# Replacements in an antibody Fv modelled against integrase

Target, integrase (possibly a single domain): MASYRKRSNGWEYRINYYDSTGKRKPKTKGGFRTKSEAIKAAAEMELKLQDNVNVDEDITLYDYFKQWCEVYKKPTVSKITYKAYINSQRKIELFFGDKKLKSITATEYQRVLNSYAKTHAQDTVERFNVHVKTKIYKI

Starting Fv, heavy and light variable domains: VH: EVQLVQSGAEVKKPGESLKISCKGSGYTFTDNSIGWVRQMPGKGLEWMGFINPNDGSTNYAPSFQGQVTISADKSISTAYLQWSSLKASDTAMYYCARIRQGYPLIGISSWGQGTLVTVSS VL: DIQMTQSPSSLSASVGDRVTITCRASQSIRYGLAWYQQKPGKAPKLLIYAADILQSGVPSRFSGSGSGTDFTLTISSLQPEDFATYYCQQYRSTPWTFGQGTKVEIK

The two are predicted to dock like this:
Amino acid sequence: MASYRKRSNGWEYRINYYDSTGKRKPKTKGGFRTKSEAIKAAAEMELKLQDNVNVDEDITLYDYFKQWCEVYKKPTVSKITYKAYINSQRKIELFFGDKKLKSITATEYQRVLNSYAKTHAQDTVERFNVHVKTKIYKI
Amino acid sequence: EVQLVQSGAEVKKPGESLKISCKGSGYTFTDNSIGWVRQMPGKGLEWMGFINPNDGSTNYAPSFQGQVTISADKSISTAYLQWSSLKASDTAMYYCARIRQGYPLIGISSWGQGTLVTVSS
Amino acid sequence: DIQMTQSPSSLSASVGDRVTITCRASQSIRYGLAWYQQKPGKAPKLLIYAADILQSGVPSRFSGSGSGTDFTLTISSLQPEDFATYYCQQYRSTPWTFGQGTKVEIK
Repeated sequence: MASYRKRSNGWEYRINYYDSTGKRKPKTKGGFRTKSEAIKAAAEMELKLQDNVNVDEDITLYDYFKQWCEVYKKPTVSKITYKAYINSQRKIELFFGDKKLKSITATEYQRVLNSYAKTHAQDTVERFNVHVKTKIYKI
Repeated sequence: EVQLVQSGAEVKKPGESLKISCKGSGYTFTDNSIGWVRQMPGKGLEWMGFINPNDGSTNYAPSFQGQVTISADKSISTAYLQWSSLKASDTAMYYCARIRQGYPLIGISSWGQGTLVTVSS
Repeated sequence: DIQMTQSPSSLSASVGDRVTITCRASQSIRYGLAWYQQKPGKAPKLLIYAADILQSGVPSRFSGSGSGTDFTLTISSLQPEDFATYYCQQYRSTPWTFGQGTKVEIK
């Protein structure tokens, strides 16, 4: 449940949420011109925090994607198909290294895709995008 | 065309100070970090550290921390390696190295021609 | 710090030979590995990055492989201009570290 208060620089919301370890943590953000803007932003943030309740705050895109592959893809797809997911894990390390999942913006991701397309076939880039974009563009 | 042009060879005595330079051209200087690599006569390559010219932040390899100073002047696209008091063991070839900021990381994309520093008593 | 160990320290080979140089990291560096070529009196030159990606302008007879801790540089058919010293380097974590080098000599 969000709370709101007016500060010298505008409206501030405060949300409590549960991190990947189950600990209750606050999230605050201020600088909103109106209370209505703060309420809307808080509602959007609450939805995002619920989506991430069971995700390690410090998890990298690489580790998240690897875990996801091992749980959901390795037992369900052929060995040949799974090699494509392994290749995507490698490309994630190449382009993102140890960047935290939460720190990667849609704009940043798109720049990486554009750079990848300069050196690889369209099919290759499209397969990577299909594997990875849902991890970046979560609600 | 990317170029890293280093200052000329130096002959020094122990205890003297020295500042050698590396001027970059053909790329956006502030989009890259500049590192330094030592090669002692007949020996391999040793990573010394680097500077990000945007904010002046540095990272030194442990064996070089406190032994040298890495700096940059982004207004003239130049990085520097500096000793306050040279030792005979500082005799080596010194290379500057262009390091891409951002991914994909590729290690050292471009190298300077080297600056030979000779320290003899 | 991550230690990089190359093998062999030197080798002799003839033009046309297949040459293999290995590099081992003391802990996983995933794919954060580069290979450099250095000729006498010259600065090193980047050959391969990310373990197996060939730098632009480098001949296709050069190839890299490996991940984690064990890496290989291969020259499929050695040419006269390939006689040089080769270094591996990890750039996964600071401080960056080089292997001790492998000198490839003409037989």

The site is a helical surface of the target, including Tyr62 and the stretch from Ile86 to Phe96, plus the loop from Gly97 to Lys99. It combines hydrophobic residues (Leu94, Phe95, Phe96) with basic ones (Arg90, Lys91) and acidic ones (Glu93, Asp98).

Binder residues carry H: or L: for their chain and are numbered sequentially along it, not by an antibody scheme. Target residues have no prefix. All structures and changes in binding here are predictions, not measurements. Each round modifies the reference, the best design so far, and is compared with it.

## Round 1: H:Leu105 to Lys and L:Ile53 to Asp

H:Leu105 in CDR-H3 only grazes Leu94, while L:Ile53 in CDR-L2 rests against it. With both replaced, the predicted outcome for binding is an improvement, and this design becomes the reference.

L:Asp53 forms salt bridges with Arg90 and Lys91, and H:Lys105 makes a backbone-to-backbone hydrogen bond with Leu94. Nearby, L:Tyr49 settles against Leu94 and L:Ala50 loses a backbone hydrogen bond to Arg90. Charge pairing plausibly helps, but this round cannot separate the two replacements.

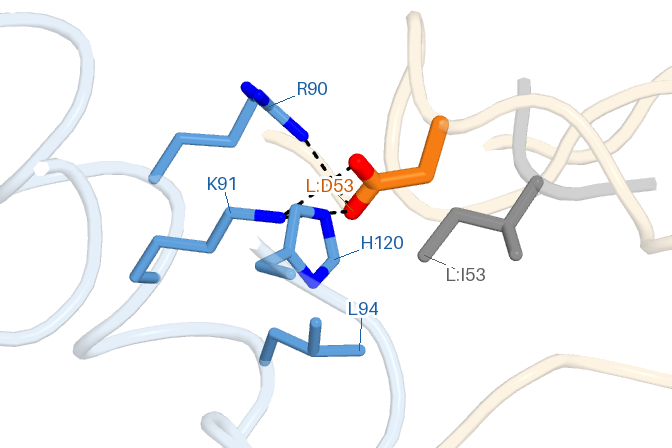
L:Ile53 to Asp beside Arg90, Lys91 and Leu94, with the old side chain gray, the new one orange and target residues blue. Here and below, any dashes link polar atoms that lie close in one sampled model; only those that persist from model to model count as bonds in the text.

## Round 2: L:Arg30 to Asn

L:Arg30 in CDR-L1 lies against Tyr62, forms salt bridges with Glu93 and Asp98, and hydrogen-bonds to the Gly97 backbone. Our model estimates that Asn greatly diminishes binding, so the reference stands.

No reliable binding pose emerges. Short, neutral Asn probably lacks both the reach and the charge to engage the two acids.

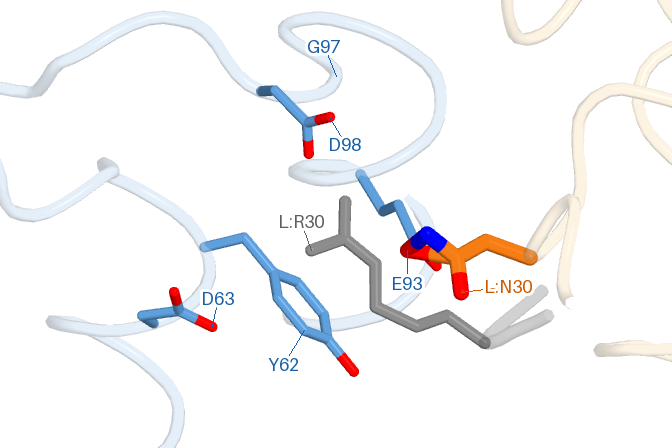
L:Arg30 to Asn, with Tyr62, Glu93, Gly97 and Asp98.

## Round 3: L:Ala50 to Asp

L:Ala50 in CDR-L2 makes only marginal contact with Arg90 and Leu94. With Asp logged here, predicted affinity worsens sharply, and the replacement is dropped.

The model cannot place this variant with confidence. Although Arg90 is close, a carboxylate may sit poorly against hydrophobic Leu94, in a loop that already carries L:Asp52 and L:Asp53.

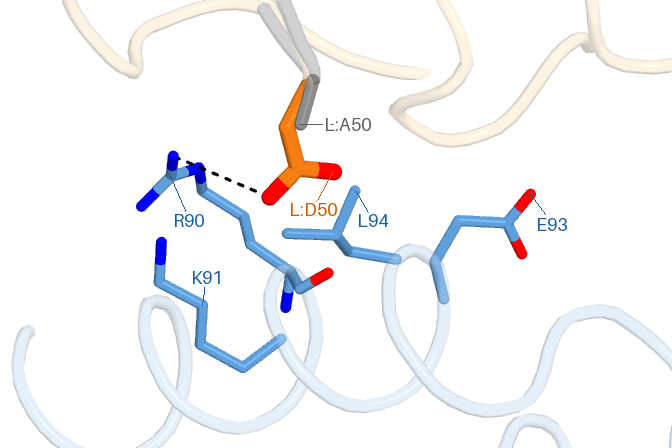
L:Ala50 to Asp, with Arg90, Lys91, Glu93 and Leu94.

## Round 4: H:Tyr103 to Ile and L:Arg92 to His

H:Tyr103 in CDR-H3 lies over Phe95, Phe96 and Gly97, and L:Arg92 in CDR-L3 pairs with Glu93 and Asp98. Checked in silico, the double replacement looks like a major downgrade and is not kept.

The pose becomes uncertain. Ile has no flat ring, and His is shorter than Arg and mostly uncharged, so either or both could be responsible.

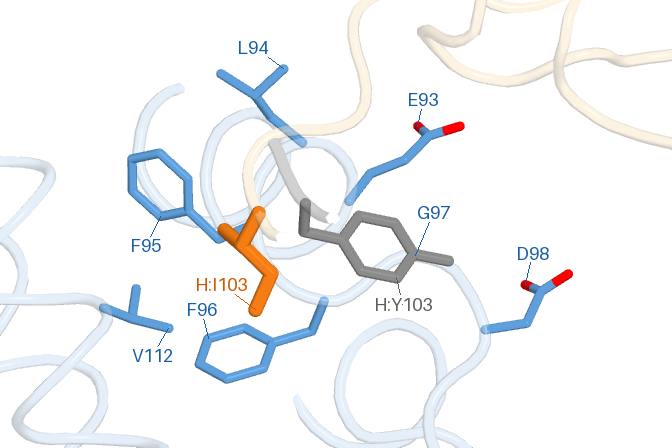
H:Tyr103 to Ile, with Leu94, Phe95, Phe96 and Gly97.

## Round 5: L:Arg30 to Gln

L:Arg30, which links Tyr62, Glu93, Gly97 and Asp98, now becomes Gln. The computed outcome is a steep decline in binding, leaving the reference unchanged.

Again there is no dependable pose. Gln is longer than Asn and still donates hydrogen bonds, which suggests that polarity cannot substitute for the charge and full length of Arg.

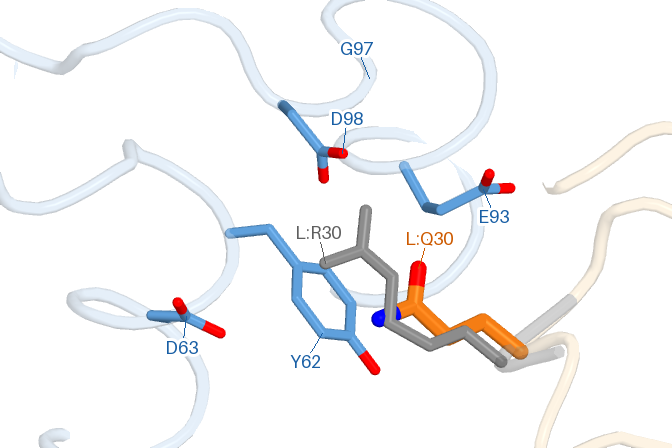
L:Arg30 to Gln, with Tyr62, Glu93, Gly97 and Asp98.

## Round 6: L:Tyr31 to Phe

L:Tyr31 in CDR-L1 sits against Tyr62, Gln89, Arg90 and Glu93. Our model estimates that Phe boosts binding, and the variant becomes the reference.

L:Phe31 keeps the packing with Tyr62, Gln89 and Arg90, reaches Ile86 and makes a backbone hydrogen bond to Glu93. Losing the hydroxyl probably lets the ring settle toward nonpolar Ile86.

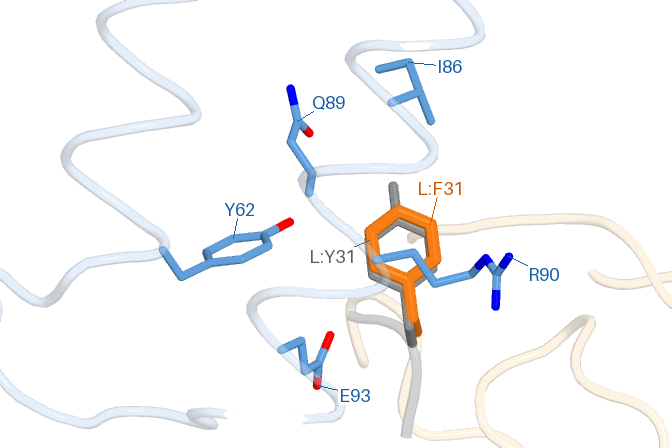
L:Tyr31 to Phe, with Tyr62, Ile86, Gln89, Arg90 and Glu93.

## Round 7: L:Asp53 to Ile

L:Asp53, paired with Arg90 and Lys91, returns to Ile. Predicted affinity worsens greatly, so Asp stays.

L:Ile53 regains Leu94 but gives up both salt bridges. Also lost are the H:Lys105 backbone bond, the H:Pro104 contact with Phe95 and the L:Phe31 contact with Ile86, while L:Arg30 picks up Asp63. This single reversal supports Asp53 as a contributor in round 1, probably by matching the basic pair.

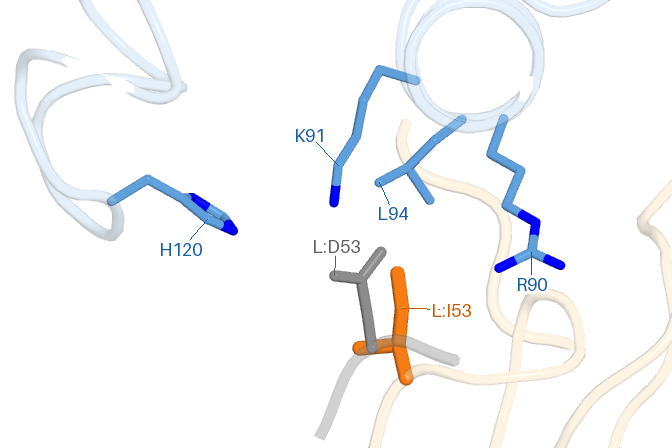
L:Asp53 to Ile, with Arg90, Lys91 and Leu94.

## Round 8: H:Tyr103 to Phe

H:Tyr103 covers Phe95, Phe96 and Gly97. Checked in silico, Phe looks like a wash, and the reference keeps Tyr.

H:Phe103 touches the same residues. The ring appears to provide the packing, with little help from the hydroxyl.

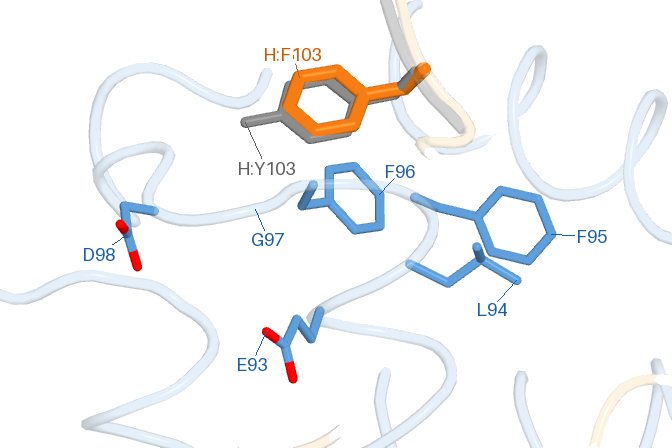
H:Tyr103 to Phe, with Phe95, Phe96 and Gly97.

## Round 9: H:Tyr103 to Met and L:Phe31 to Tyr

H:Tyr103 rests on Phe95, Phe96 and Gly97, while L:Phe31 contacts Tyr62, Ile86, Gln89, Arg90 and Glu93. With both changed, the predicted outcome is a large decline, and neither is carried forward.

No trustworthy pose is found. The design from round 1 has L:Tyr31 and holds a pose, and it differs from this one only at H:103. That points toward Met, whose flexible chain may be a poor substitute for a ring.

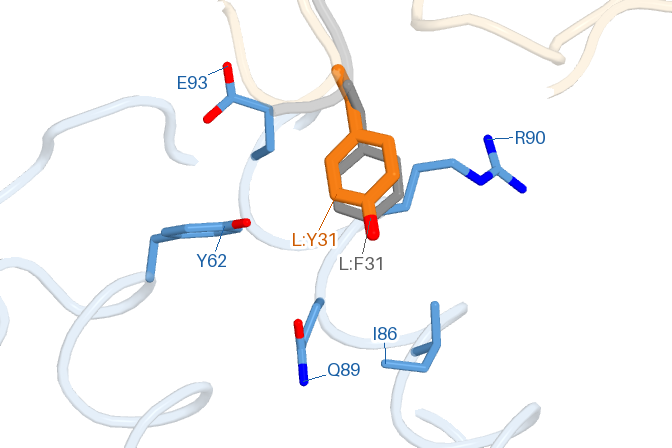
L:Phe31 to Tyr, with Tyr62, Ile86, Gln89, Arg90 and Glu93.

## Round 10: L:Asp52 to Asn and L:Asp53 to Ile

In CDR-L2, L:Asp52 leans on Arg90 and forms a salt bridge with it, while L:Asp53 pairs with Arg90 and Lys91. Our model estimates that replacing both diminishes binding, and the reference holds.

L:Asn52 still touches Arg90, L:Ile53 only brushes Lys91 and Leu94, and the H:Lys105 backbone bond disappears. Losing the loop's salt bridges is the likely cost. The contacts do not explain why the decline is milder than with L:Ile53 alone.

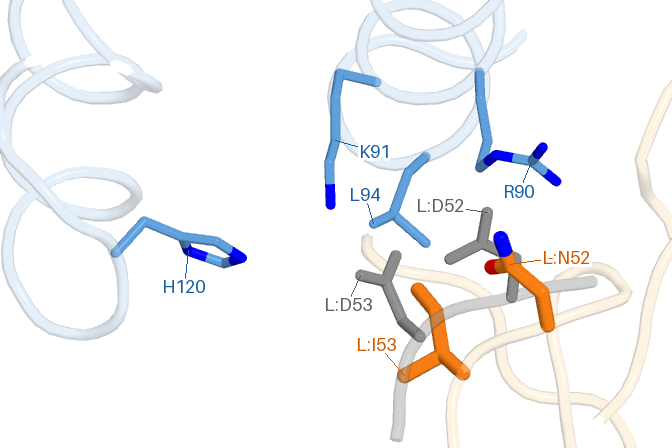
L:Asp52 to Asn and L:Asp53 to Ile, with Arg90, Lys91 and Leu94.

## Round 11: L:Arg92 to Asp

In the current reference, L:Arg92 forms a salt bridge with Asp98. With Asp logged in its place, predicted affinity worsens markedly, so Arg is retained.

L:Asp92 puts a negative charge near Glu93, probably trading attraction for repulsion. The H:Lys105 backbone bond is also lost, though L:Ala50 moves against Leu94.

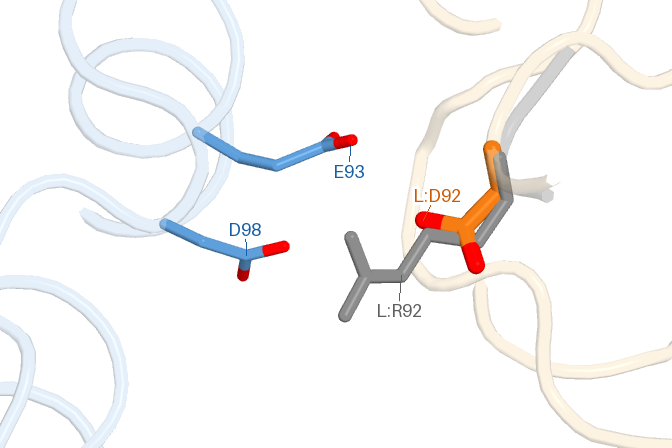
L:Arg92 to Asp, with Glu93 and Asp98.

## Round 12: L:Arg30 to Ser

L:Arg30 still contacts Tyr62, Glu93, Gly97 and Asp98. Checked in silico, Ser looks like a severe downgrade and is set aside.

As with Asn and Gln, the model finds no convincing pose. All three are shorter than Arg and neutral, so this acidic patch seems to need a long, positive side chain.

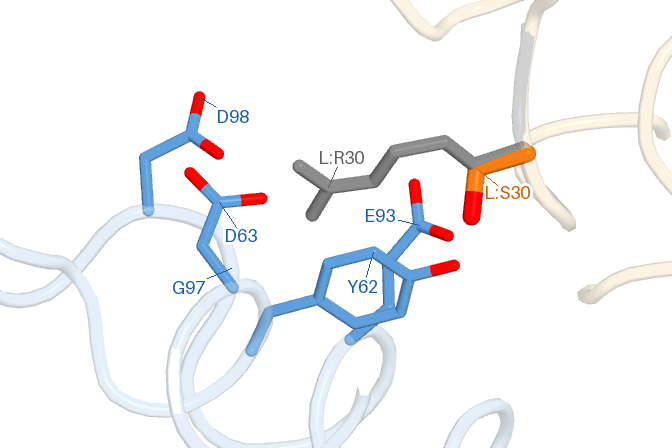
L:Arg30 to Ser, with the variant laid onto the earlier design's pose beside Tyr62, Glu93, Gly97 and Asp98.

## Round 13: L:Asp52 to Thr

L:Asp52 lies against Arg90 and pairs with its charge. When it becomes Thr, the computed outcome is essentially no change, and the reference keeps Asp.

L:Thr52 hydrogen-bonds to Arg90, which may suffice while L:Asp53 remains to supply negative charge. The H:Lys105 backbone bond is lost at no evident cost, so it is unlikely to explain the earlier declines on its own.

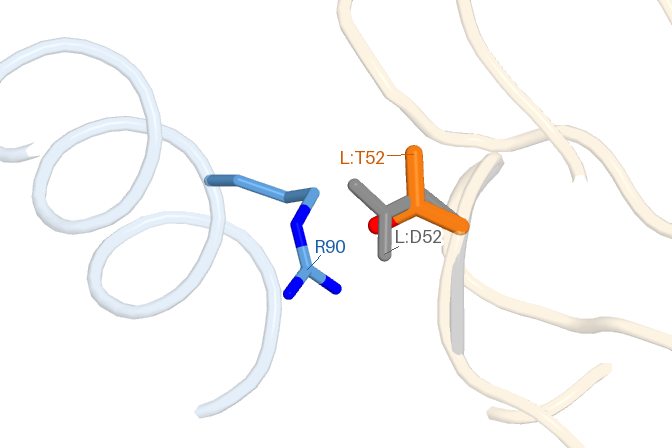
L:Asp52 to Thr beside Arg90, with the old binder laid onto the new pose.

## Round 14: L:Ala50 to Val

L:Ala50 has only slight contact with Arg90 and Leu94. Our model estimates that Val boosts binding, and the variant becomes the reference.

L:Val50 packs against both residues and restores the backbone hydrogen bond to Arg90. H:Tyr103 also reaches Lys99, while L:Phe31 loses its backbone bond to Glu93. Together with the Asp result, this suggests a small gap that suits nonpolar bulk better than negative charge.

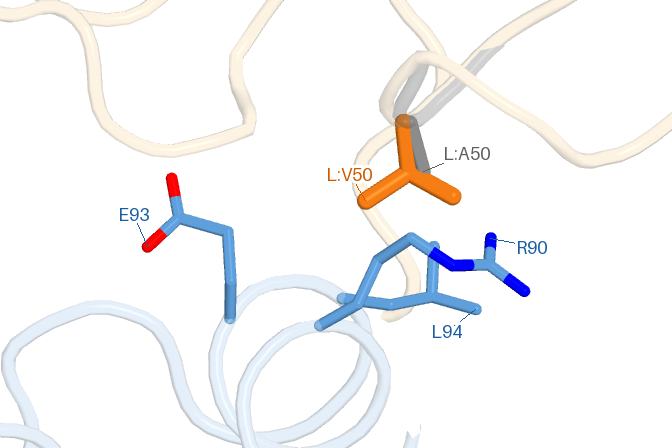
L:Ala50 to Val, with Arg90, Glu93 and Leu94.

## The resulting design

The design from round 14 is the best overall. It carries H:Leu105 to Lys, L:Tyr31 to Phe, L:Ala50 to Val and L:Ile53 to Asp. Its modelled interface is confident, and it is predicted to bind far better than the starting Fv.

Final sequences: VH: EVQLVQSGAEVKKPGESLKISCKGSGYTFTDNSIGWVRQMPGKGLEWMGFINPNDGSTNYAPSFQGQVTISADKSISTAYLQWSSLKASDTAMYYCARIRQGYPKIGISSWGQGTLVTVSS VL: DIQMTQSPSSLSASVGDRVTITCRASQSIRFGLAWYQQKPGKAPKLLIYVADDLQSGVPSRFSGSGSGTDFTLTISSLQPEDFATYYCQQYRSTPWTFGQGTKVEIK

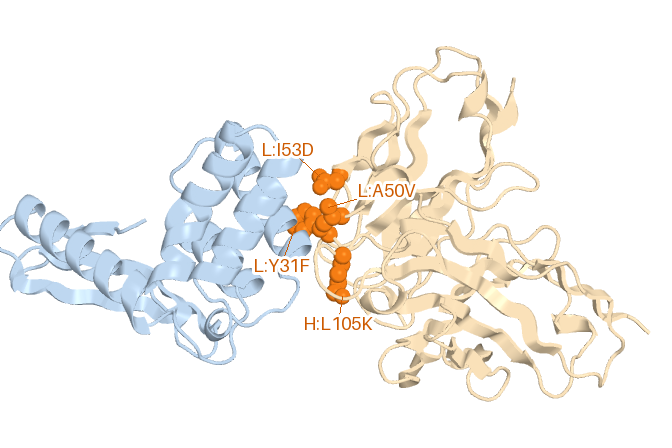
The whole final complex, with the target pale blue, the binder pale orange and side chains that differ from the start as orange spheres.

## What this target wants from a binder

The predictions favor matching each charged patch with its opposite. Glu93 and Asp98 call for Arg at L:30 and L:92, while Arg90 and Lys91 call for Asp at L:53. L:52 is more forgiving, accepting either Asp or hydrogen-bonding Thr.

For packing, they favor an aromatic ring at H:103, either Tyr or Phe, over Phe95 and Phe96, with H:Pro104 alongside. Phe is preferred to Tyr at L:31, near Ile86, and Val to Ala at L:50, against Arg90 and Leu94. H:Lys105 is retained, but its own contribution is never isolated.

The computed results argue against shorter neutral residues at L:30, Asp at L:50 or L:92, and Ile at L:53. Ile and Met at H:103 also look unfavorable, though each appears only alongside another replacement.